# Fitting a minibinder to a blue copper domain protein

A surface that mixes exposed hydrophobic side chains with charged ones poses a double problem: a binder has to cover the greasy parts while giving nearby charges either a partner or access to water. The site considered here, on a blue (type 1) copper domain protein from Bacillota, was such a surface, built largely from loops.

Target sequence: MIPRPVPAAPTRMAPAPRRRSACRLAAVLAAASLLAAGCTPRSWGPRTLTVAMTPDFAFQPRELAVKPGETVRIVLINRDDRLPHELRSGGRLGPDLRLAPGERREWQWTAPAEPGAIVFWCGMPGHRKNGMAGRVVVRASP

Starting minibinder: QEYTFYLEGAGTYEIKAKILYELQVAIFEIAKDEGYEYYSDYGYSPDTLSFKKGKKKVLVDLDEKTVKVIDENGKEKTYSLPPNQ

Modelled complex:
Amino acid sequence: MIPRPVPAAPTRMAPAPRRRSACRLAAVLAAASLLAAGCTPRSWGPRTLTVAMTPDFAFQPRELAVKPGETVRIVLINRDDRLPHELRSGGRLGPDLRLAPGERREWQWTAPAEPGAIVFWCGMPGHRKNGMAGRVVVRASP
Amino acid sequence: QEYTFYLEGAGTYEIKAKILYELQVAIFEIAKDEGYEYYSDYGYSPDTLSFKKGKKKVLVDLDEKTVKVIDENGKEKTYSLPPNQ
Repeated sequence: MIPRPVPAAPTRMAPAPRRRSACRLAAVLAAASLLAAGCTPRSWGPRTLTVAMTPDFAFQPRELAVKPGETVRIVLINRDDRLPHELRSGGRLGPDLRLAPGERREWQWTAPAEPGAIVFWCGMPGHRKNGMAGRVVVRASP
Repeated sequence: QEYTFYLEGAGTYEIKAKILYELQVAIFEIAKDEGYEYYSDYGYSPDTLSFKKGKKKVLVDLDEKTVKVIDENGKEKTYSLPPNQ
């Protein structure tokens, strides 16, 4: 028999993903608790740089600064509870990573000795085109 | 905006989304519910969402607004995500 599944298969309106989920409150002022104080002189060991990936197709912050040769602990957090996001740099900030919704990863990374910028972006389709990119600037002290 | 998302073996889903984020979330949730897993194609398709379930694949081209399904035998068929009304 040829019940060939047609392109327009039977209409199972199973969970029509309707906009009922737009209850994603724009009014959430995420008063992120105390941010890591990356410049506090009380730090023992590498300074921590925290980067969040958000539902707004953004890295927060979009720009970070490090000194040449500096070793830092990078904490990457996907603060989107619904989509994965990626940190891609072509391996220049450590491994290229994809984080599941809500996932957190961390690693140590040593900046190059040469001043310059390292671009990073989200490799999920359309995200970079919609502005999901940032950079780490390697620069000497002021 | 209204979209139609077809999955081989599961049928057609209607999606209402105003922005890219909502469309992607709906596609991910539907694909996951139907047992598909997202995978990255790092080659040349920065605007394509790629999902697989065994040998079956679904490739959603967000720029061309198409859905390509590839069945267990490697046969391909292409459907549209409808444009805005």

All structures and outcomes below were computed, and none was checked by experiment.

In the starting model, the binder's first helix laid Leu20, Tyr21, Gln24, Val25 and Phe28 across a patch that included target Phe57, Leu83 and Met124. Binder Leu49 and Leu62 met target Pro125, while acidic side chains paired with target Arg82 and Lys129. Each step applied substitutions to the reference, meaning the best binder design up to that point.

## Step 1: E14H+I30R+S40T+L62V

The calculation disfavored E14H+I30R+S40T+L62V. Binder loop residue Ser40 had hydrogen-bonded to target Arg98, which Thr40 only grazed in a shifted pose. Val62 still met target Pro125, and binder Glu22 replaced Glu29 as the partner of target Arg82. Positions 14 and 30 made no lasting contact. The lost hydrogen bond may have mattered, but no substitution could be blamed individually.

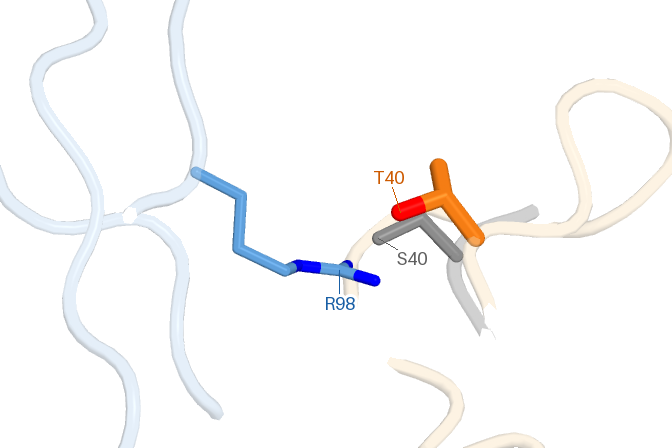
S40T beside target Arg98, with the old binder laid onto the new pose, the old side chain in gray, the new in orange and the target in blue. Here and below, any dashes link polar atoms that lie close in one sampled model; only those that persist from model to model count as bonds in the text.

## Step 2: A10P+L49A

A10P+L49A was strongly disfavored. Leu49, in the binder's third strand, had rested on target Pro125, whereas Ala10, in the second, had no stable target contact. The variant could not be placed reliably, so its contacts were unknown. Proline lacks the backbone hydrogen used in strand pairing and might have disturbed the fold.

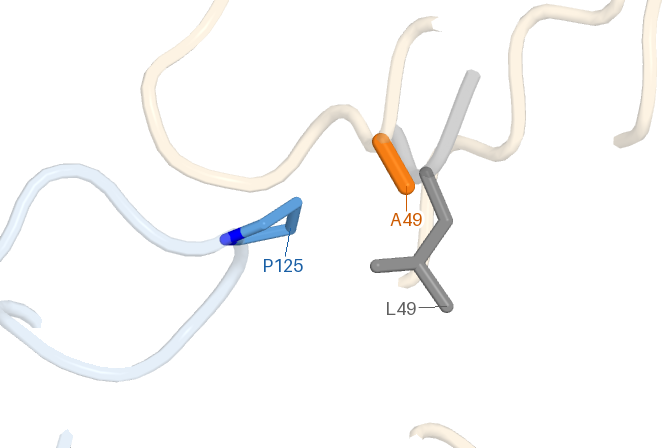
The site of L49A, with target Pro125.

## Step 3: E14R+Y21R+I30V+S40N

The calculation was indifferent to E14R+Y21R+I30V+S40N, and the reference stayed. On the binder helix, Tyr21 had touched target Pro55, Phe57 and Leu83 and hydrogen-bonded to Asp80. In a shifted pose, Arg21 kept the first two contacts and formed a salt bridge with Asp80, plausibly a fair exchange. Binder Asn40 bonded to target Glu86 in place of Arg98, while positions 14 and 30 remained unengaged.

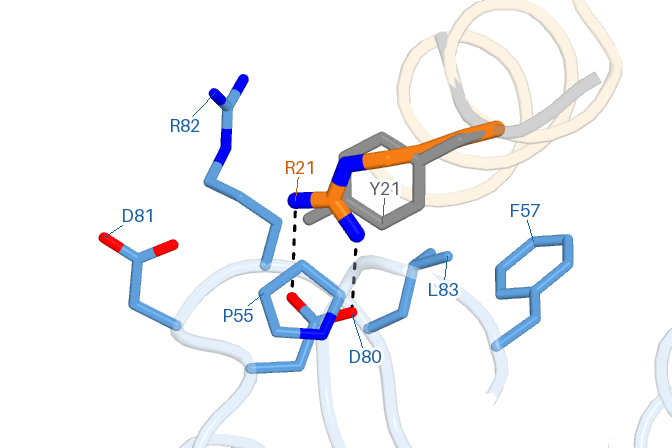
Y21R among target Pro55, Phe57, Asp80, Asp81, Arg82 and Leu83.

## Step 4: Y21N+Q24I

The helix pair Y21N+Q24I was disfavored. The shorter Asn21 retained only target Phe57. Binder Gln24 had hydrogen-bonded to target His127 and the Pro125 backbone, which an isoleucine side chain cannot do, and Ile24 lay against Phe57 and Gly126 instead. Binder Leu20, Phe28 and Glu29 also lost contacts as the pose moved, suggesting that the original polar groups helped position the helix.

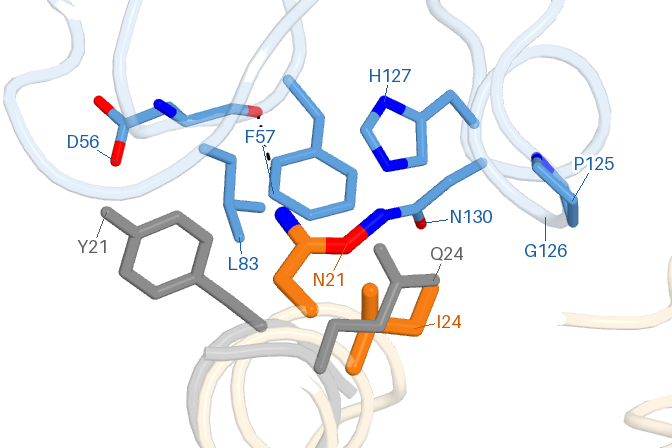
Y21N+Q24I with target residues including Phe57, Leu83, Pro125, Gly126 and His127.

## Step 5: Y6F+Y42P

Y6F+Y42P came out about even and was not kept. Neither binder position, one in the first strand and one in a loop, held a steady target contact before or after. Although the pose moved, there was no direct interaction at either to lose.

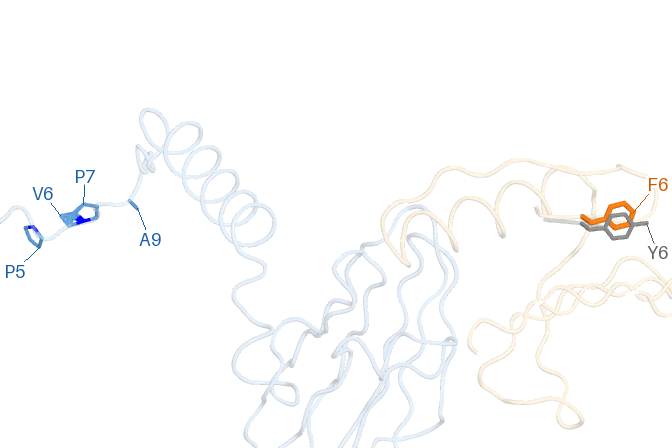
Y6F with target Pro5, Val6, Pro7 and Ala9.

## Step 6: E14L+E29D

The calculation favored E14L+E29D, which became the reference. Asp29 preserved the helix's salt bridge to target Arg82 with a shorter side chain, and the pose adjusted. Binder position 14, in the second strand, stayed out of contact. A less flexible acid may cost less to hold in place, but the contacts alone did not explain the gain.

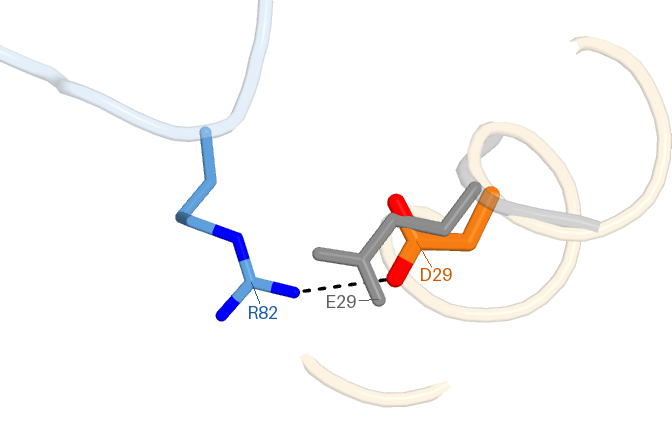
E29D beside target Arg82.

## Step 7: L7V+S40T

L7V+S40T made no appreciable difference, leaving the reference unchanged. Binder Thr40 hydrogen-bonded to target Arg98 just as serine had, consistent with their shared hydroxyl group. Position 7, in the binder's first strand, had no regular target partner as either residue.

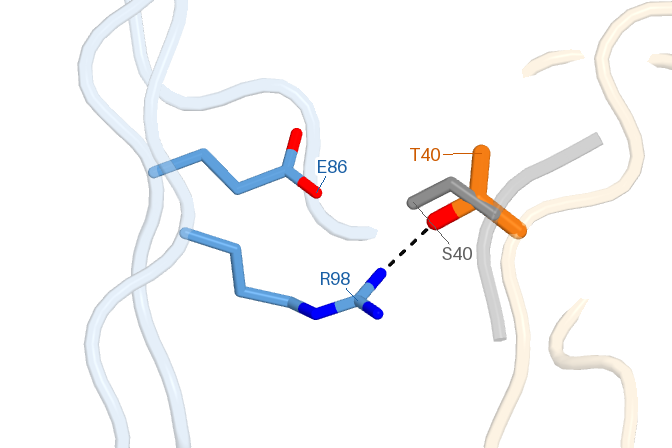
S40T with target Glu86 and Arg98.

## Step 8: S40T+P82L

S40T+P82L was favored and carried forward. Thr40 again held target Arg98, and in the shifted pose binder Tyr42 gained a hydrogen bond to target Arg88. Binder loop residue 82 made no steady contact itself. Because S40T had just been part of a neutral pair, replacing the proline may have contributed indirectly.

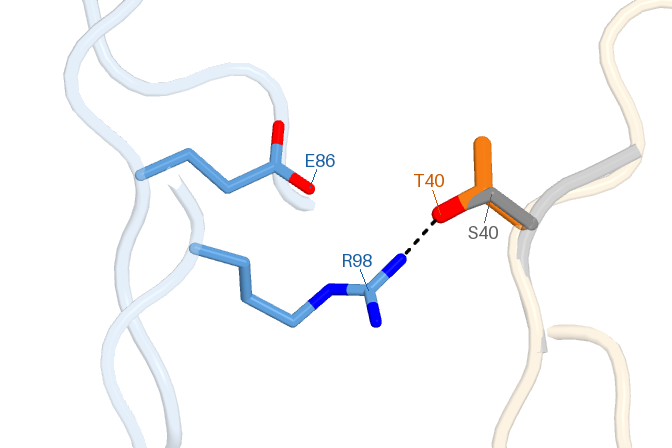
S40T with target Glu86 and Arg98, the old binder superimposed on the new pose.

## Step 9: Y21F+D29S

The calculation heavily disfavored Y21F+D29S. Without its hydroxyl, binder Phe21 lost the bond to target Asp80 and lay against Phe57, His127 and Asn130. Ser29 gave up the salt bridge to target Arg82, and binder Leu20, Gln24 and Leu62 each lost packing. Removing two polar anchors from one helix probably explained the drop, though their shares could not be separated.

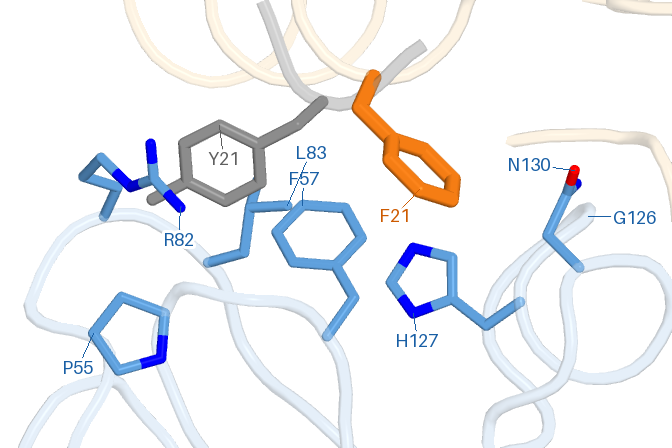
Y21F with target residues including Pro55, Phe57, Leu83, His127 and Asn130.

## Step 10: I19T+L49A

I19T+L49A was favored by the calculation and became the reference. Binder Ala49 still reached target Pro125, while loop residue 19 stayed off the interface. Binder Tyr38 now also met Pro125, and binder Pro46 gained a backbone hydrogen bond with target Gly126. The smaller side chain may have let this target loop settle closer. In hindsight, A10P was the likelier source of trouble in step 2.

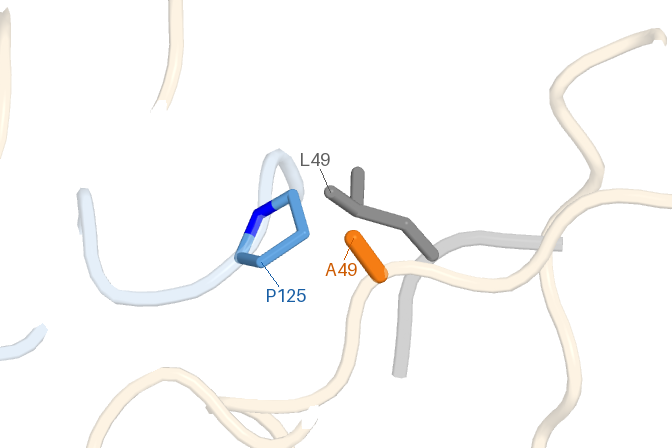
L49A beside target Pro125.

## Step 11: L14F+Y21I+D29E+D33F

L14F+Y21I+D29E+D33F was disfavored by a wide margin. Binder Ile21 touched target Phe57 and Asn130 but offered no hydrogen bond to Asp80, and Glu29 merely brushed target Arg82 and Ile2. The pose shifted, costing binder Leu20, Gln24 and Tyr38 contacts, and neither new phenylalanine found a partner. As in step 9, the helix appeared to suffer from losing both polar anchors.

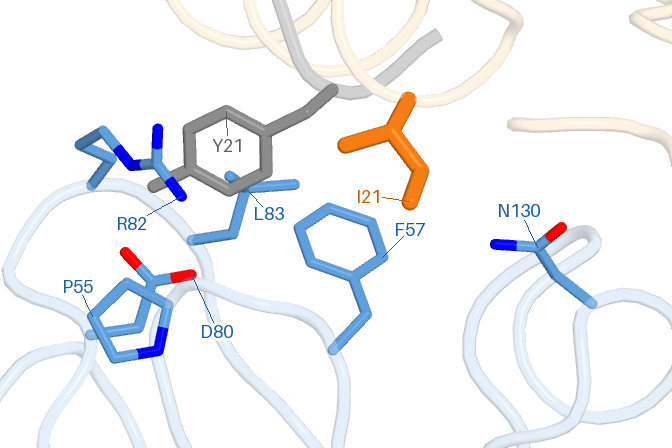
Y21I among target Pro55, Phe57, Asp80, Arg82, Leu83 and Asn130.

## Step 12: Y38P+A49L

The calculation strongly disfavored Y38P+A49L. Binder Tyr38 had spanned target Arg98, Met124 and Pro125 from a loop, and proline kept none of those contacts. Leu49 still met Pro125, but the pose moved and the hydrogen bonds from binder Tyr42 and Pro46 disappeared. Both the missing ring and the restored bulk could have contributed.

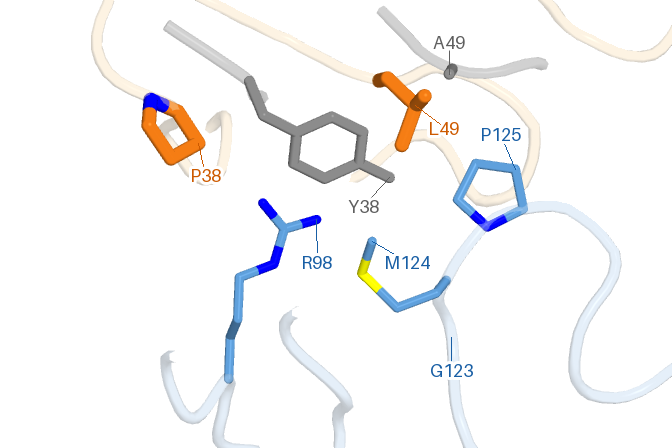
Y38P+A49L with target Arg98, Gly123, Met124 and Pro125.

## Step 13: F28Y+D29F

F28Y+D29F was disfavored. On the helix, Tyr28 kept target Leu83 and Pro84 but lost Met124, while Phe29 lay against target Arg82 and Ala9 with no charge to offer. In the altered pose, binder residues 12 to 14 picked up target Pro3, Arg4 and Pro5. These additions apparently did not make up for the losses at the main site.

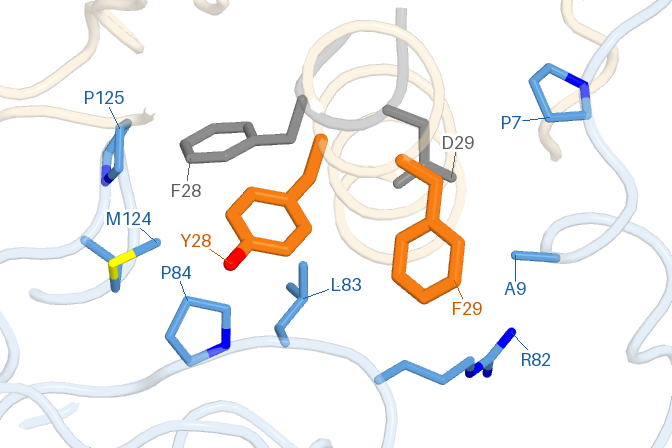
F28Y+D29F with target residues including Ala9, Arg82, Leu83, Pro84 and Met124.

## Step 14: E34L+K68I

With E34L+K68I, the calculation favored the variant, and it became the reference. Neither binder position, one in the first helix and one in the fifth strand, engaged the target before or after. The pose shifted, but the contacts offered no explanation.

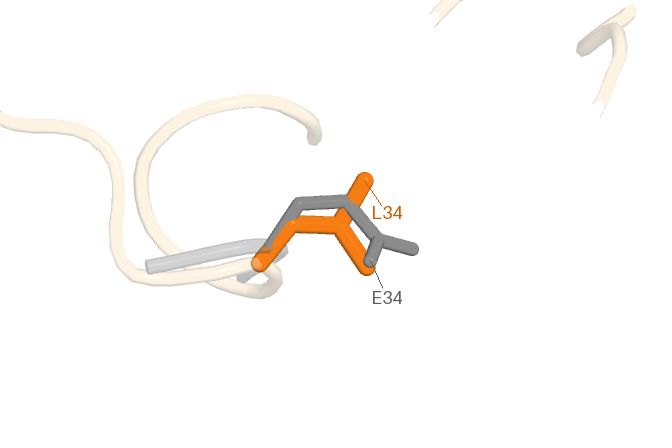
E34L, with no target residue near enough to be drawn.

## Step 15: D47R+L62Y

The loop substitutions D47R+L62Y were sharply disfavored. Binder Asp47 had formed a salt bridge with target Lys129, whereas Arg47 only skimmed Pro125 and Gly126. Tyr62 made fuller contact with target Pro125 than leucine had, but binder Gln24 and Tyr42 lost contacts as the pose changed. Reversing the charge that faced a lysine was the more plausible cause.

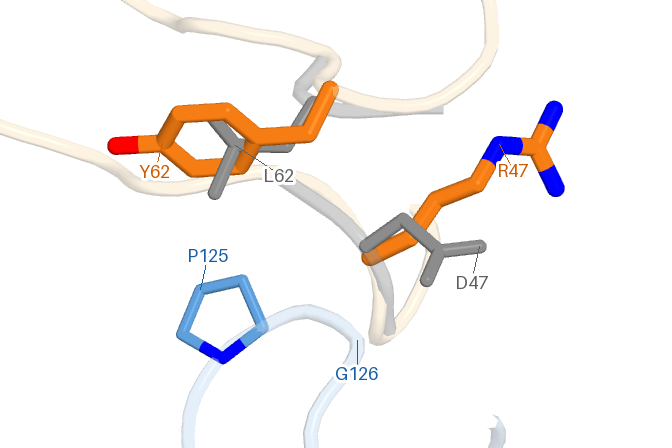
D47R+L62Y with target Pro125 and Gly126, the old binder overlaid on the new pose.

## Step 16: T4L+L7V+K52R+L62Y

The calculation favored T4L+L7V+K52R+L62Y, and all four were kept. Binder Tyr62 rested against target Pro125, which Leu62 had scarcely reached, and the pose shifted. The three strand substitutions made no steady target contact. Aromatic rings pack well on proline, making Tyr62 an attractive but unproven explanation. The result also pointed further toward D47R as the liability in step 15.

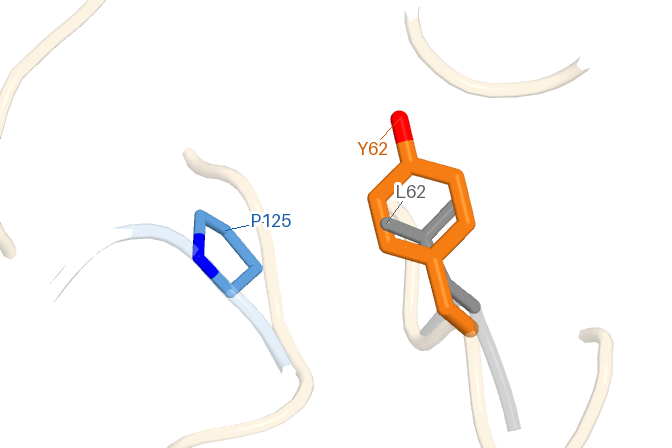
L62Y beside target Pro125.

## Step 17: Q24E+Y38V

Q24E+Y38V was strongly disfavored. Binder Glu24 kept target Leu83 and His127 but lost the bond to the Pro125 backbone, as expected when a carboxylate replaces an amide donor. Val38 hardly reached target Arg98 and left Met124 and Pro125. Binder Phe28 and Pro46 lost contacts too, so both substitutions may have loosened the hold on the same target loop.

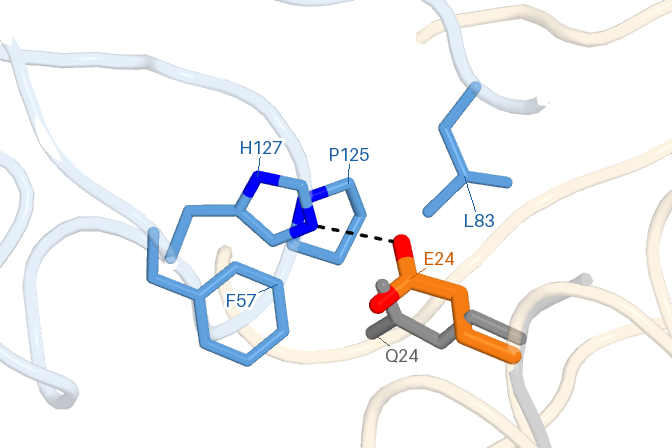
Q24E among target Phe57, Leu83, Pro125 and His127.

## Step 18: T40S+A49L

The double reversion T40S+A49L was heavily disfavored. Ser40 still bonded to target Arg98 and Leu49 still touched target Pro125, yet binder Tyr38 lost its own contact with Pro125. The pose shifted and binder Leu20 met target Gly126, as in step 12. That recurrence suggested that leucine at position 49 changed how the binder sat, although a role for Ser40 could not be excluded.

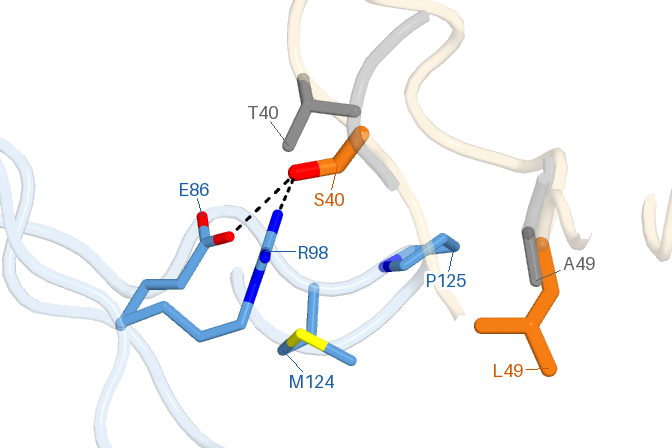
T40S+A49L with target Glu86, Arg98, Met124 and Pro125, the old binder laid onto the new pose.

## Step 19: Y62L+D63R

The calculation disfavored Y62L+D63R by a large margin. In this binder loop, Leu62 fell back to a glancing contact with target Pro125. Arg63 placed a positive charge near target Lys129, where Asp63 had made a salt bridge. Repulsion and reduced packing probably both counted.

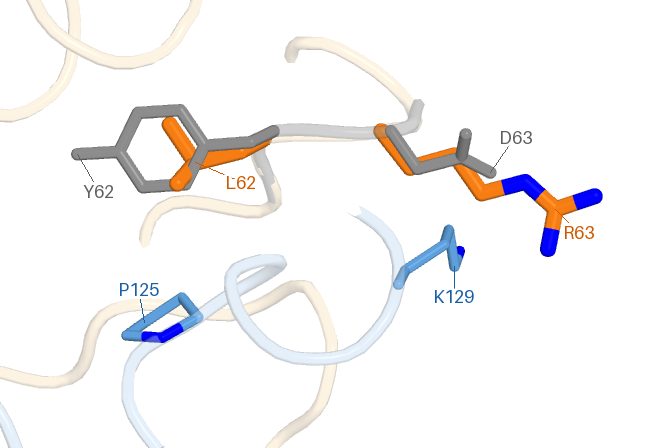
Y62L+D63R with target Pro125 and Lys129.

## The resulting design

The best design was the reference set in step 16, which the calculation favored greatly over the start. It carried T4L+L7V+E14L+I19T+E29D+E34L+S40T+L49A+K52R+L62Y+K68I+P82L, and its interface was predicted with confidence.

Final sequence: QEYLFYVEGAGTYLIKAKTLYELQVAIFDIAKDLGYEYYTDYGYSPDTASFRKGKKKVLVDYDEKTVIVIDENGKEKTYSLLPNQ

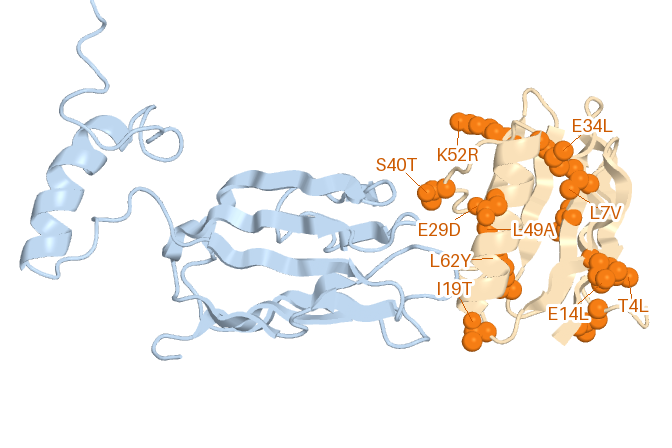
The whole final complex, with the target in pale blue, the binder in pale orange and the side chains that differ from the start as orange spheres.

## What this target wants from a binder

The predictions favored a helix that combined hydrophobic cover with polar anchors. Binder Leu20, Val25 and Phe28 covered target Phe57, Leu83, Pro84 and Met124. Binder position 21 suited a long side chain able to both pack and donate a hydrogen bond to target Asp80, with tyrosine retained and arginine tolerated in one combination. Gln24 supplied an amide for target His127 and the Pro125 backbone, and Asp29 an acid for target Arg82.

Around target Pro125, the preferred binder had aromatic rings at 38 and 62 and a small residue at 49, with the Pro46 backbone bonded to target Gly126. Binder Asp47 and Asp63 paired with target Lys129, while the hydroxyl-bearing Thr40 and Tyr42 bonded to target Arg98 and Arg88.

The predictions argued against positive charges facing target Lys129, against removing the polar anchors at binder positions 21, 24 and 29, and against losing the ring at 38 or restoring bulk at 49. Since every step combined substitutions, and several retained ones made no steady target contact, these preferences remained inferences about predicted binding.